# Designing a minibinder against a DUF4864 protein

The target is a DUF4864 domain-containing protein from Gammaproteobacteria.

Target sequence: MNKLFGILLLTLVFNVSADTLKNITDTRNLSDKMVKHFILKEFQKGINIAKPYWPLAPVELDSLVNQIEGQWPIVDQRFGKAIDSDFVKKEVIGSSFIRYYYLHKFQKHAIYWQITFYKPKDEWVLNNLLFLDTLDTLFELQE

Starting binder: MKAKYIAVFAYKYDPDAFFVEFFNADPTDLDGNAKLLGGRWVSKEELEELKKEFPNLVNNFSKSFSFGDEESKLKEKEE

Every structure and change in binding described here is computed rather than measured.

## Candidate 1: p.Glu21Gln

Binder Glu21, on strand 2, hydrogen-bonds to target Ser63 and Asn66. Following p.Glu21Gln, how does predicted binding compare with the start?

Result: It is predicted to be far better, making this the current lead. Gln21 keeps those bonds and adds one to the backbone of target Ser63, plausibly because an amide can donate hydrogen bonds and a carboxylate cannot.

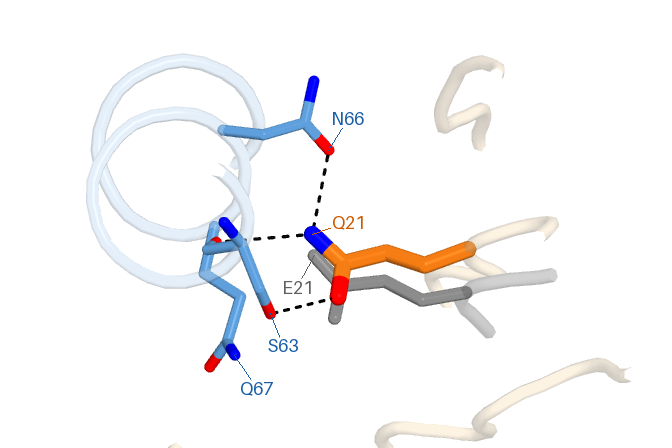
Binder p.Glu21Gln (old side chain gray, new orange) beside target Ser63, Asn66 and Gln67 (blue). These views use one predicted model apiece and draw its polar contacts as dashes; the text follows the consensus of the predictions, so the two can differ.

## Candidate 2: p.Ala34Tyr, p.Asp69Ala

In the binder's loops, Ala34 grazes target Val59, while Asp69 has no lasting contact. Would swapping in tyrosine and alanine, respectively, be an upgrade?

Result: No, a large predicted downgrade, so both are dropped. No reliable pose emerges to show which is responsible.

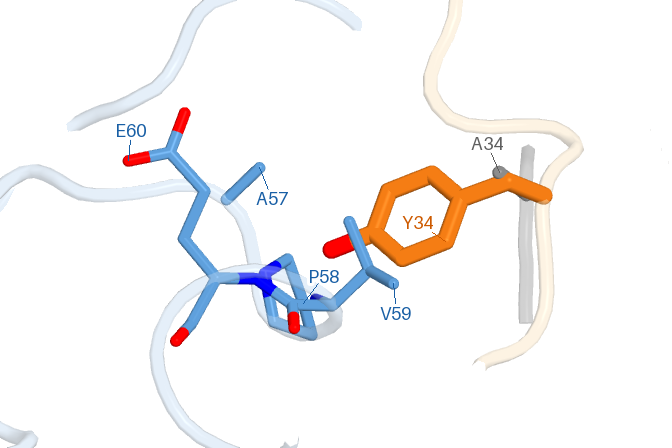
Binder p.Ala34Tyr, overlaid on the earlier pose, near target Ala57 through Glu60.

## Candidate 3: p.Ser62Thr

Binder Ser62, on helix 2, brushes target Glu60. Is the threonine variant worth pursuing?

Result: Not for predicted binding, which is about the same, so serine stays. The pose shifts and Thr62 grazes target Phe5, apparently trading one marginal contact for another.

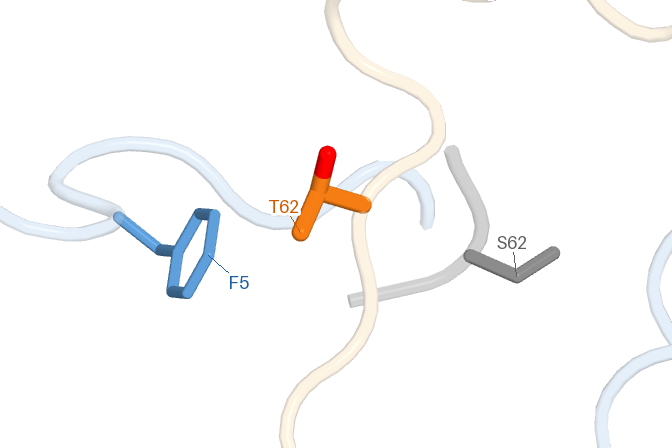
Binder p.Ser62Thr near target Phe5, in the new pose.

## Candidate 4: p.Lys73Phe

Binder loop residue Lys73 makes no consistent target contact. If phenylalanine is introduced, what happens to predicted binding?

Result: Probably little at all, and the current lead stands. Phe73 finds no partner either, which may explain the indifference.

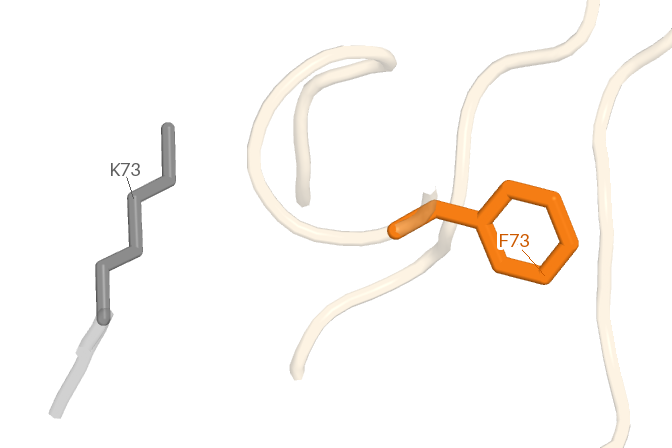
Binder p.Lys73Phe, with no target residue close enough to draw.

## Candidate 5: p.Leu36Tyr, p.Ser64Thr

Binder loop residue Leu36 rests against target Asp62 and Asn66; binder Ser64, on helix 2, skims target Leu64, Leu129 and Leu130. Do these substitutions raise predicted affinity?

Result: No, they reduce it sharply, and neither is kept. Both add bulk, so crowding is possible, but the pose is too uncertain to tell.

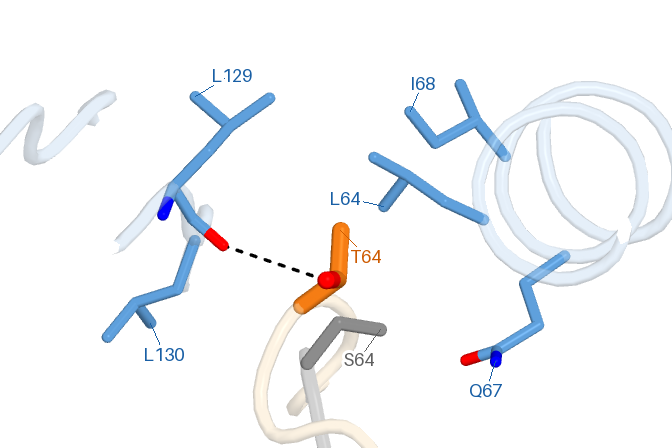
Binder p.Ser64Thr among target Leu64, Gln67, Ile68, Leu129 and Leu130.

## Candidate 6: p.Gly38Lys, p.Leu57Ser, p.Glu70Leu

Binder Gly38 (strand 3) brushes target Asn66, binder Leu57 (loop) lacks a partner, and binder Glu70 (strand 4) grazes target Leu132 and Thr134. Which way do these substitutions shift predicted affinity?

Result: Upward, and all three enter the current lead. In a shifted pose, Leu70 lies against target Gln67 and Gln71, while binder Lys38 and Ser57 make no lasting contact. Binder Ser62 now hydrogen-bonds to target Glu60, and binder Ser66 pairs backbones with target Leu129. The leucine's packing may help, but no substitution is tested alone.

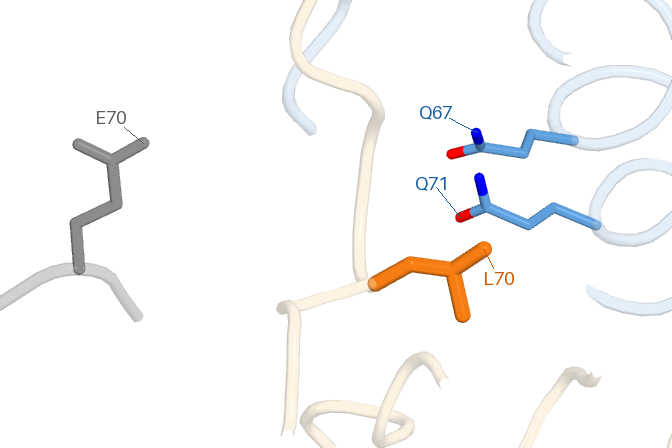
Binder p.Glu70Leu beside target Gln67 and Gln71, in the new pose.

## Candidate 7: p.Lys12Thr, p.Trp41Gln, p.Ser66Gln

In the binder's loops, Lys12 salt-bridges target Asp133 and Ser66 pairs with target Leu129. Binder Trp41 (strand 3) covers target Gly70, Gln71 and Ile74, hydrogen-bonding to the glycine's backbone. Following these substitutions, how does the binder compare with the current lead?

Result: It is predicted to bind far worse and is discarded. The salt bridge and backbone pairing vanish, and Gln41 merely grazes target Ile74. Any of these losses could matter.

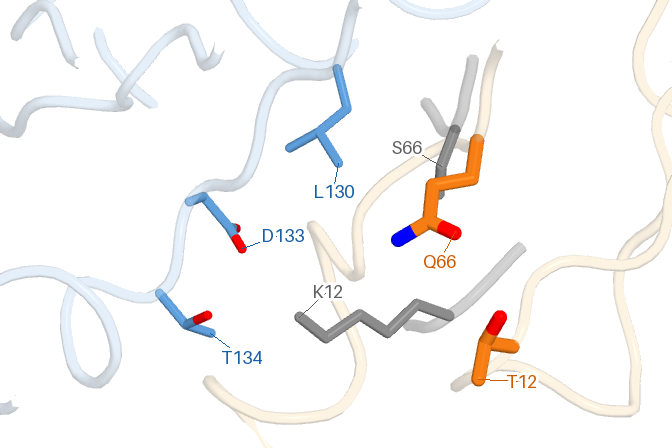
Binder p.Ser66Gln and p.Lys12Thr near target Leu130, Asp133 and Thr134.

## Candidate 8: p.Gln21Glu, p.Leu70Glu

Binder Gln21 bonds to target Ser63 and Asn66; binder Leu70 meets target Gln67 and Gln71. Would restoring both glutamates be an upgrade?

Result: No, a large predicted downgrade, and the current lead holds. The pose shifts, Glu70 disengages, and the bond to target Ser63's backbone disappears. This agrees with candidate 1, though position 70's share is unresolved.

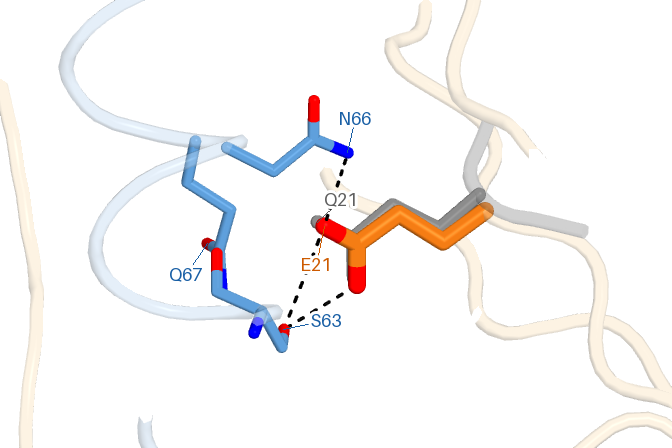
Binder p.Gln21Glu beside target Ser63, Asn66 and Gln67.

## Candidate 9: p.Phe19Ile, p.Lys35Arg

Binder Phe19 (strand 2) spans target Asn66, Gln67 and Gly70; binder Lys35 (loop) brushes target Val59. Is this variant worth pursuing?

Result: No, it is predicted to bind worse. Arg35 still only brushes the valine, while Ile19 retains just target Gly70. A flat ring may cover this helix better than a shorter, branched chain.

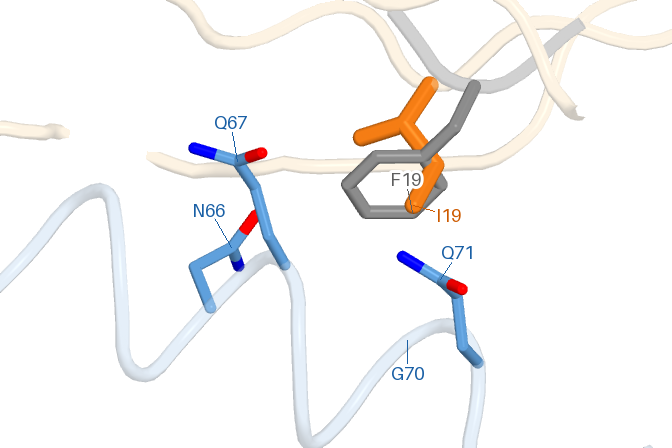
Binder p.Phe19Ile near target Asn66, Gln67, Gly70 and Gln71.

## Candidate 10: p.Tyr11Arg

Binder Tyr11, on strand 1, leans on target Ile74. If arginine is introduced, what happens to predicted binding?

Result: It probably weakens, so tyrosine stays. Arg11 finds no partner, and neighbouring Lys12 and Tyr13 lose their bonds to target Asp133. A positive charge likely suits neither the nonpolar isoleucine nor nearby target Arg78.

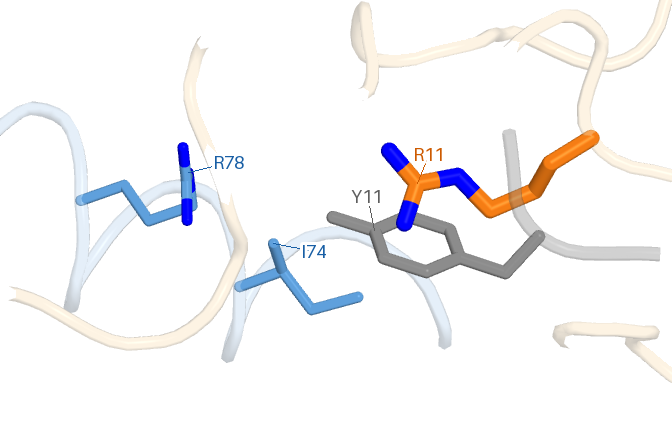
Binder p.Tyr11Arg near target Ile74 and Arg78.

## Candidate 11: p.Ser62Ala, p.Phe67Leu, p.Lys75Phe

Binder Ser62 hydrogen-bonds to target Glu60. In the binder's loops, Lys75 lacks a partner and Phe67 nestles among target Leu64, Ile68, Leu130 and Phe131. Do these substitutions raise predicted affinity?

Result: No, they reduce it, and none is kept. Ala62 loses the hydrogen bond, Phe75 stays unengaged, and Leu67 moves toward target Gln71, Val75 and Asp133. Losing the hydroxyl or the nestled ring could be responsible.

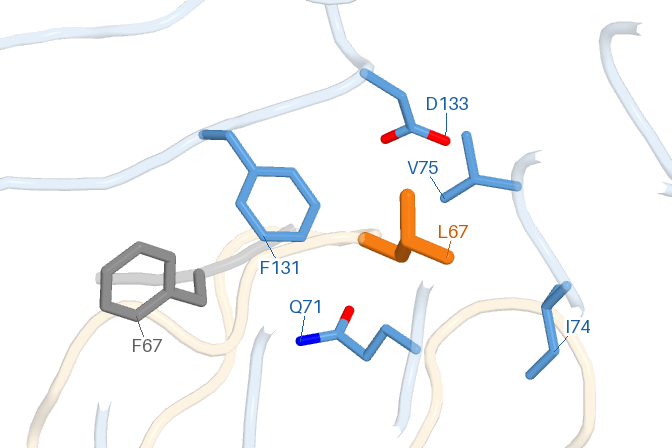
Binder p.Phe67Leu near target Gln71, Val75, Phe131 and Asp133, in the new pose.

## Candidate 12: p.Phe65Tyr, p.Lys73Phe

Binder Phe65, on helix 2, contacts target Glu60 and Leu64; binder Lys73 remains unpartnered. Which way does this pair shift predicted affinity?

Result: Upward, and both join the current lead. Tyr65 hydrogen-bonds to target Glu60 and, through its own backbone, to target Gln67. Binder Phe67 gains backbone bonds to target Gln67 and Gln71 and reaches target Trp113. The added hydroxyl is the likelier cause, since Phe73 makes no lasting contact and changes little alone in candidate 4.

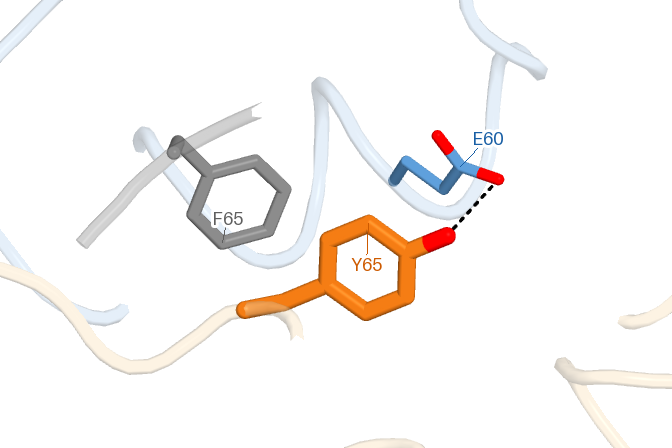
Binder p.Phe65Tyr beside target Glu60, in the new pose.

## Candidate 13: p.Phe19Gln, p.Gln21Leu

Binder Phe19 covers target Asn66, Gln67 and Gly70, while binder Gln21 bonds to target Ser63 and Asn66. Following both substitutions, how does the binder compare with the current lead?

Result: It is predicted to bind far worse and is set aside. No dependable pose emerges. Losing both the ring and the amide plausibly undermines strand 2's fit to the target.

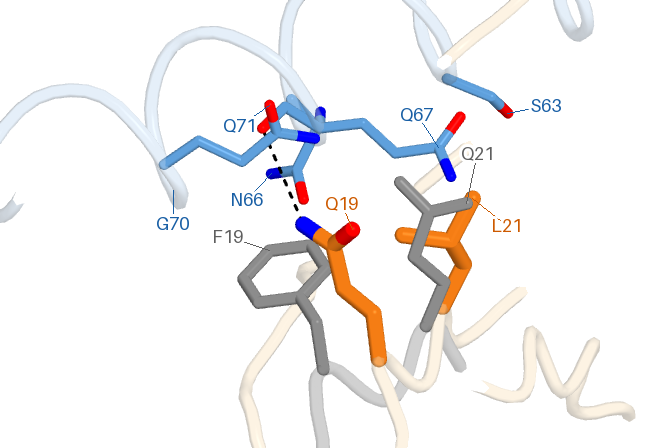
Binder p.Gln21Leu and p.Phe19Gln near target Ser63, Asn66, Gln67 and Gly70.

## Candidate 14: p.Phe23Arg

Binder Phe23, on strand 2, sits against target Val59. Would swapping in arginine be an upgrade?

Result: No, a large predicted downgrade, so phenylalanine stays. Arg23 only skims target Val59, Asp62 and Ser63. The pose shifts, and binder Tyr11, Lys12 and Tyr13 lose contacts, suggesting that this nonpolar contact helps seat the whole sheet.

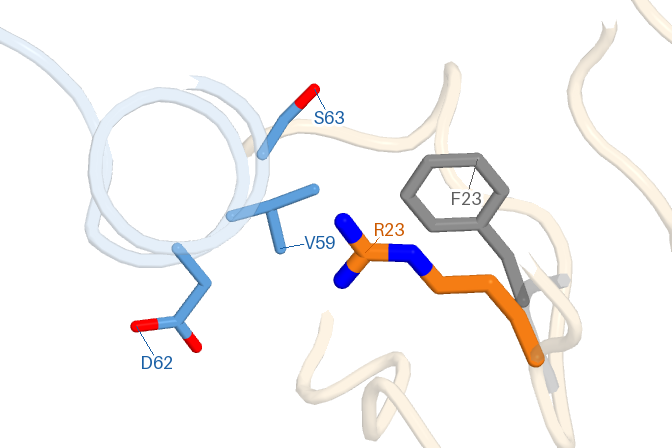
Binder p.Phe23Arg near target Val59, Asp62 and Ser63.

## Candidate 15: p.Pro27Val

Binder loop residue Pro27 also rests on target Val59. Is the valine variant worth pursuing?

Result: No, it is predicted to bind worse. Val27 keeps the contact, but the pose shifts and binder Tyr65 loses its hydrogen bonds. Proline's rigidity may be what matters.

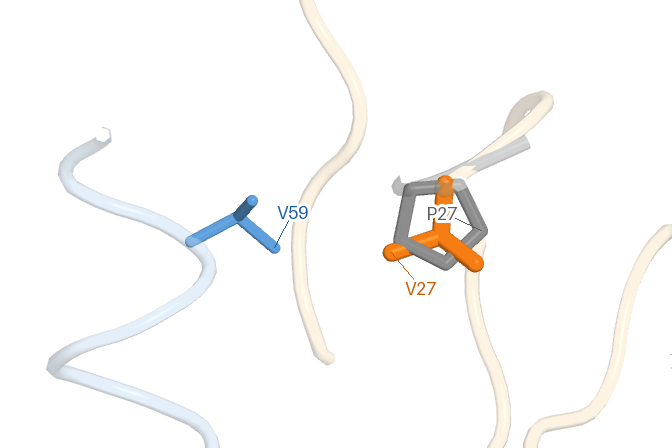
Binder p.Pro27Val beside target Val59.

## Candidate 16: p.Asp69Arg, p.Leu70Thr

Binder Asp69 salt-bridges target Arg78, bonds through its backbone to target Gln71, and lies near like-charged target Asp133. Binder Leu70 contacts target Gln67 and Gln71. Do these substitutions raise predicted affinity?

Result: No, they reduce it, and both are dropped. In a shifted pose, Arg69 only grazes target Asn128 and Leu130, and binder Thr70 brushes target Gln67. The lost bridge and packing probably outweigh any relief from repulsion.

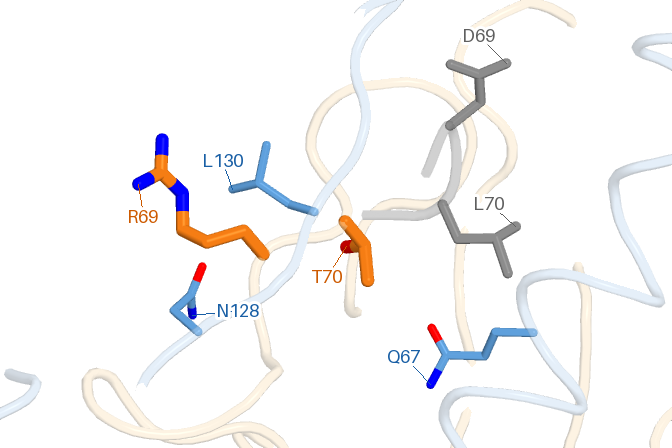
Binder p.Asp69Arg and p.Leu70Thr near target Gln67, Asn128 and Leu130, in the new pose.

## The final design

Candidate 12 is best overall, carrying p.Glu21Gln, p.Gly38Lys, p.Leu57Ser, p.Phe65Tyr, p.Glu70Leu and p.Lys73Phe. Its interface is confidently modelled, and it is predicted to bind far better than the start.

Final binder: MKAKYIAVFAYKYDPDAFFVQFFNADPTDLDGNAKLLKGRWVSKEELEELKKEFPNSVNNFSKSYSFGDLESFLKEKEE

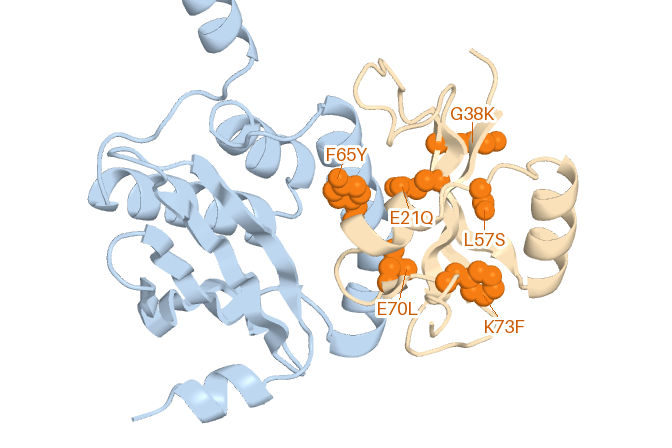
The final complex, target pale blue and binder pale orange, with substituted side chains as orange spheres.

## What does this target want?

Along the target's helical face, the predictions favor aromatic binder residues: Phe23 on target Val59, Phe19 and Trp41 around target Gly70, and Tyr11 on target Ile74. They also favor a rigid proline at binder position 27 and, most clearly, an amide at 21 that bonds to target Ser63 and Asn66.

Further support comes from combined substitutions and is less certain. On the binder, it favors a hydroxyl-bearing ring at 65 facing target Glu60, phenylalanine at 67 in the target's nonpolar patch, and leucine at 70. Binder Lys12 and Asp69 supply charges complementary to target Asp133 and Arg78.

The predictions argue against glutamate at binder position 21, arginine at 11 or 23, and enlarging 36 and 64 together.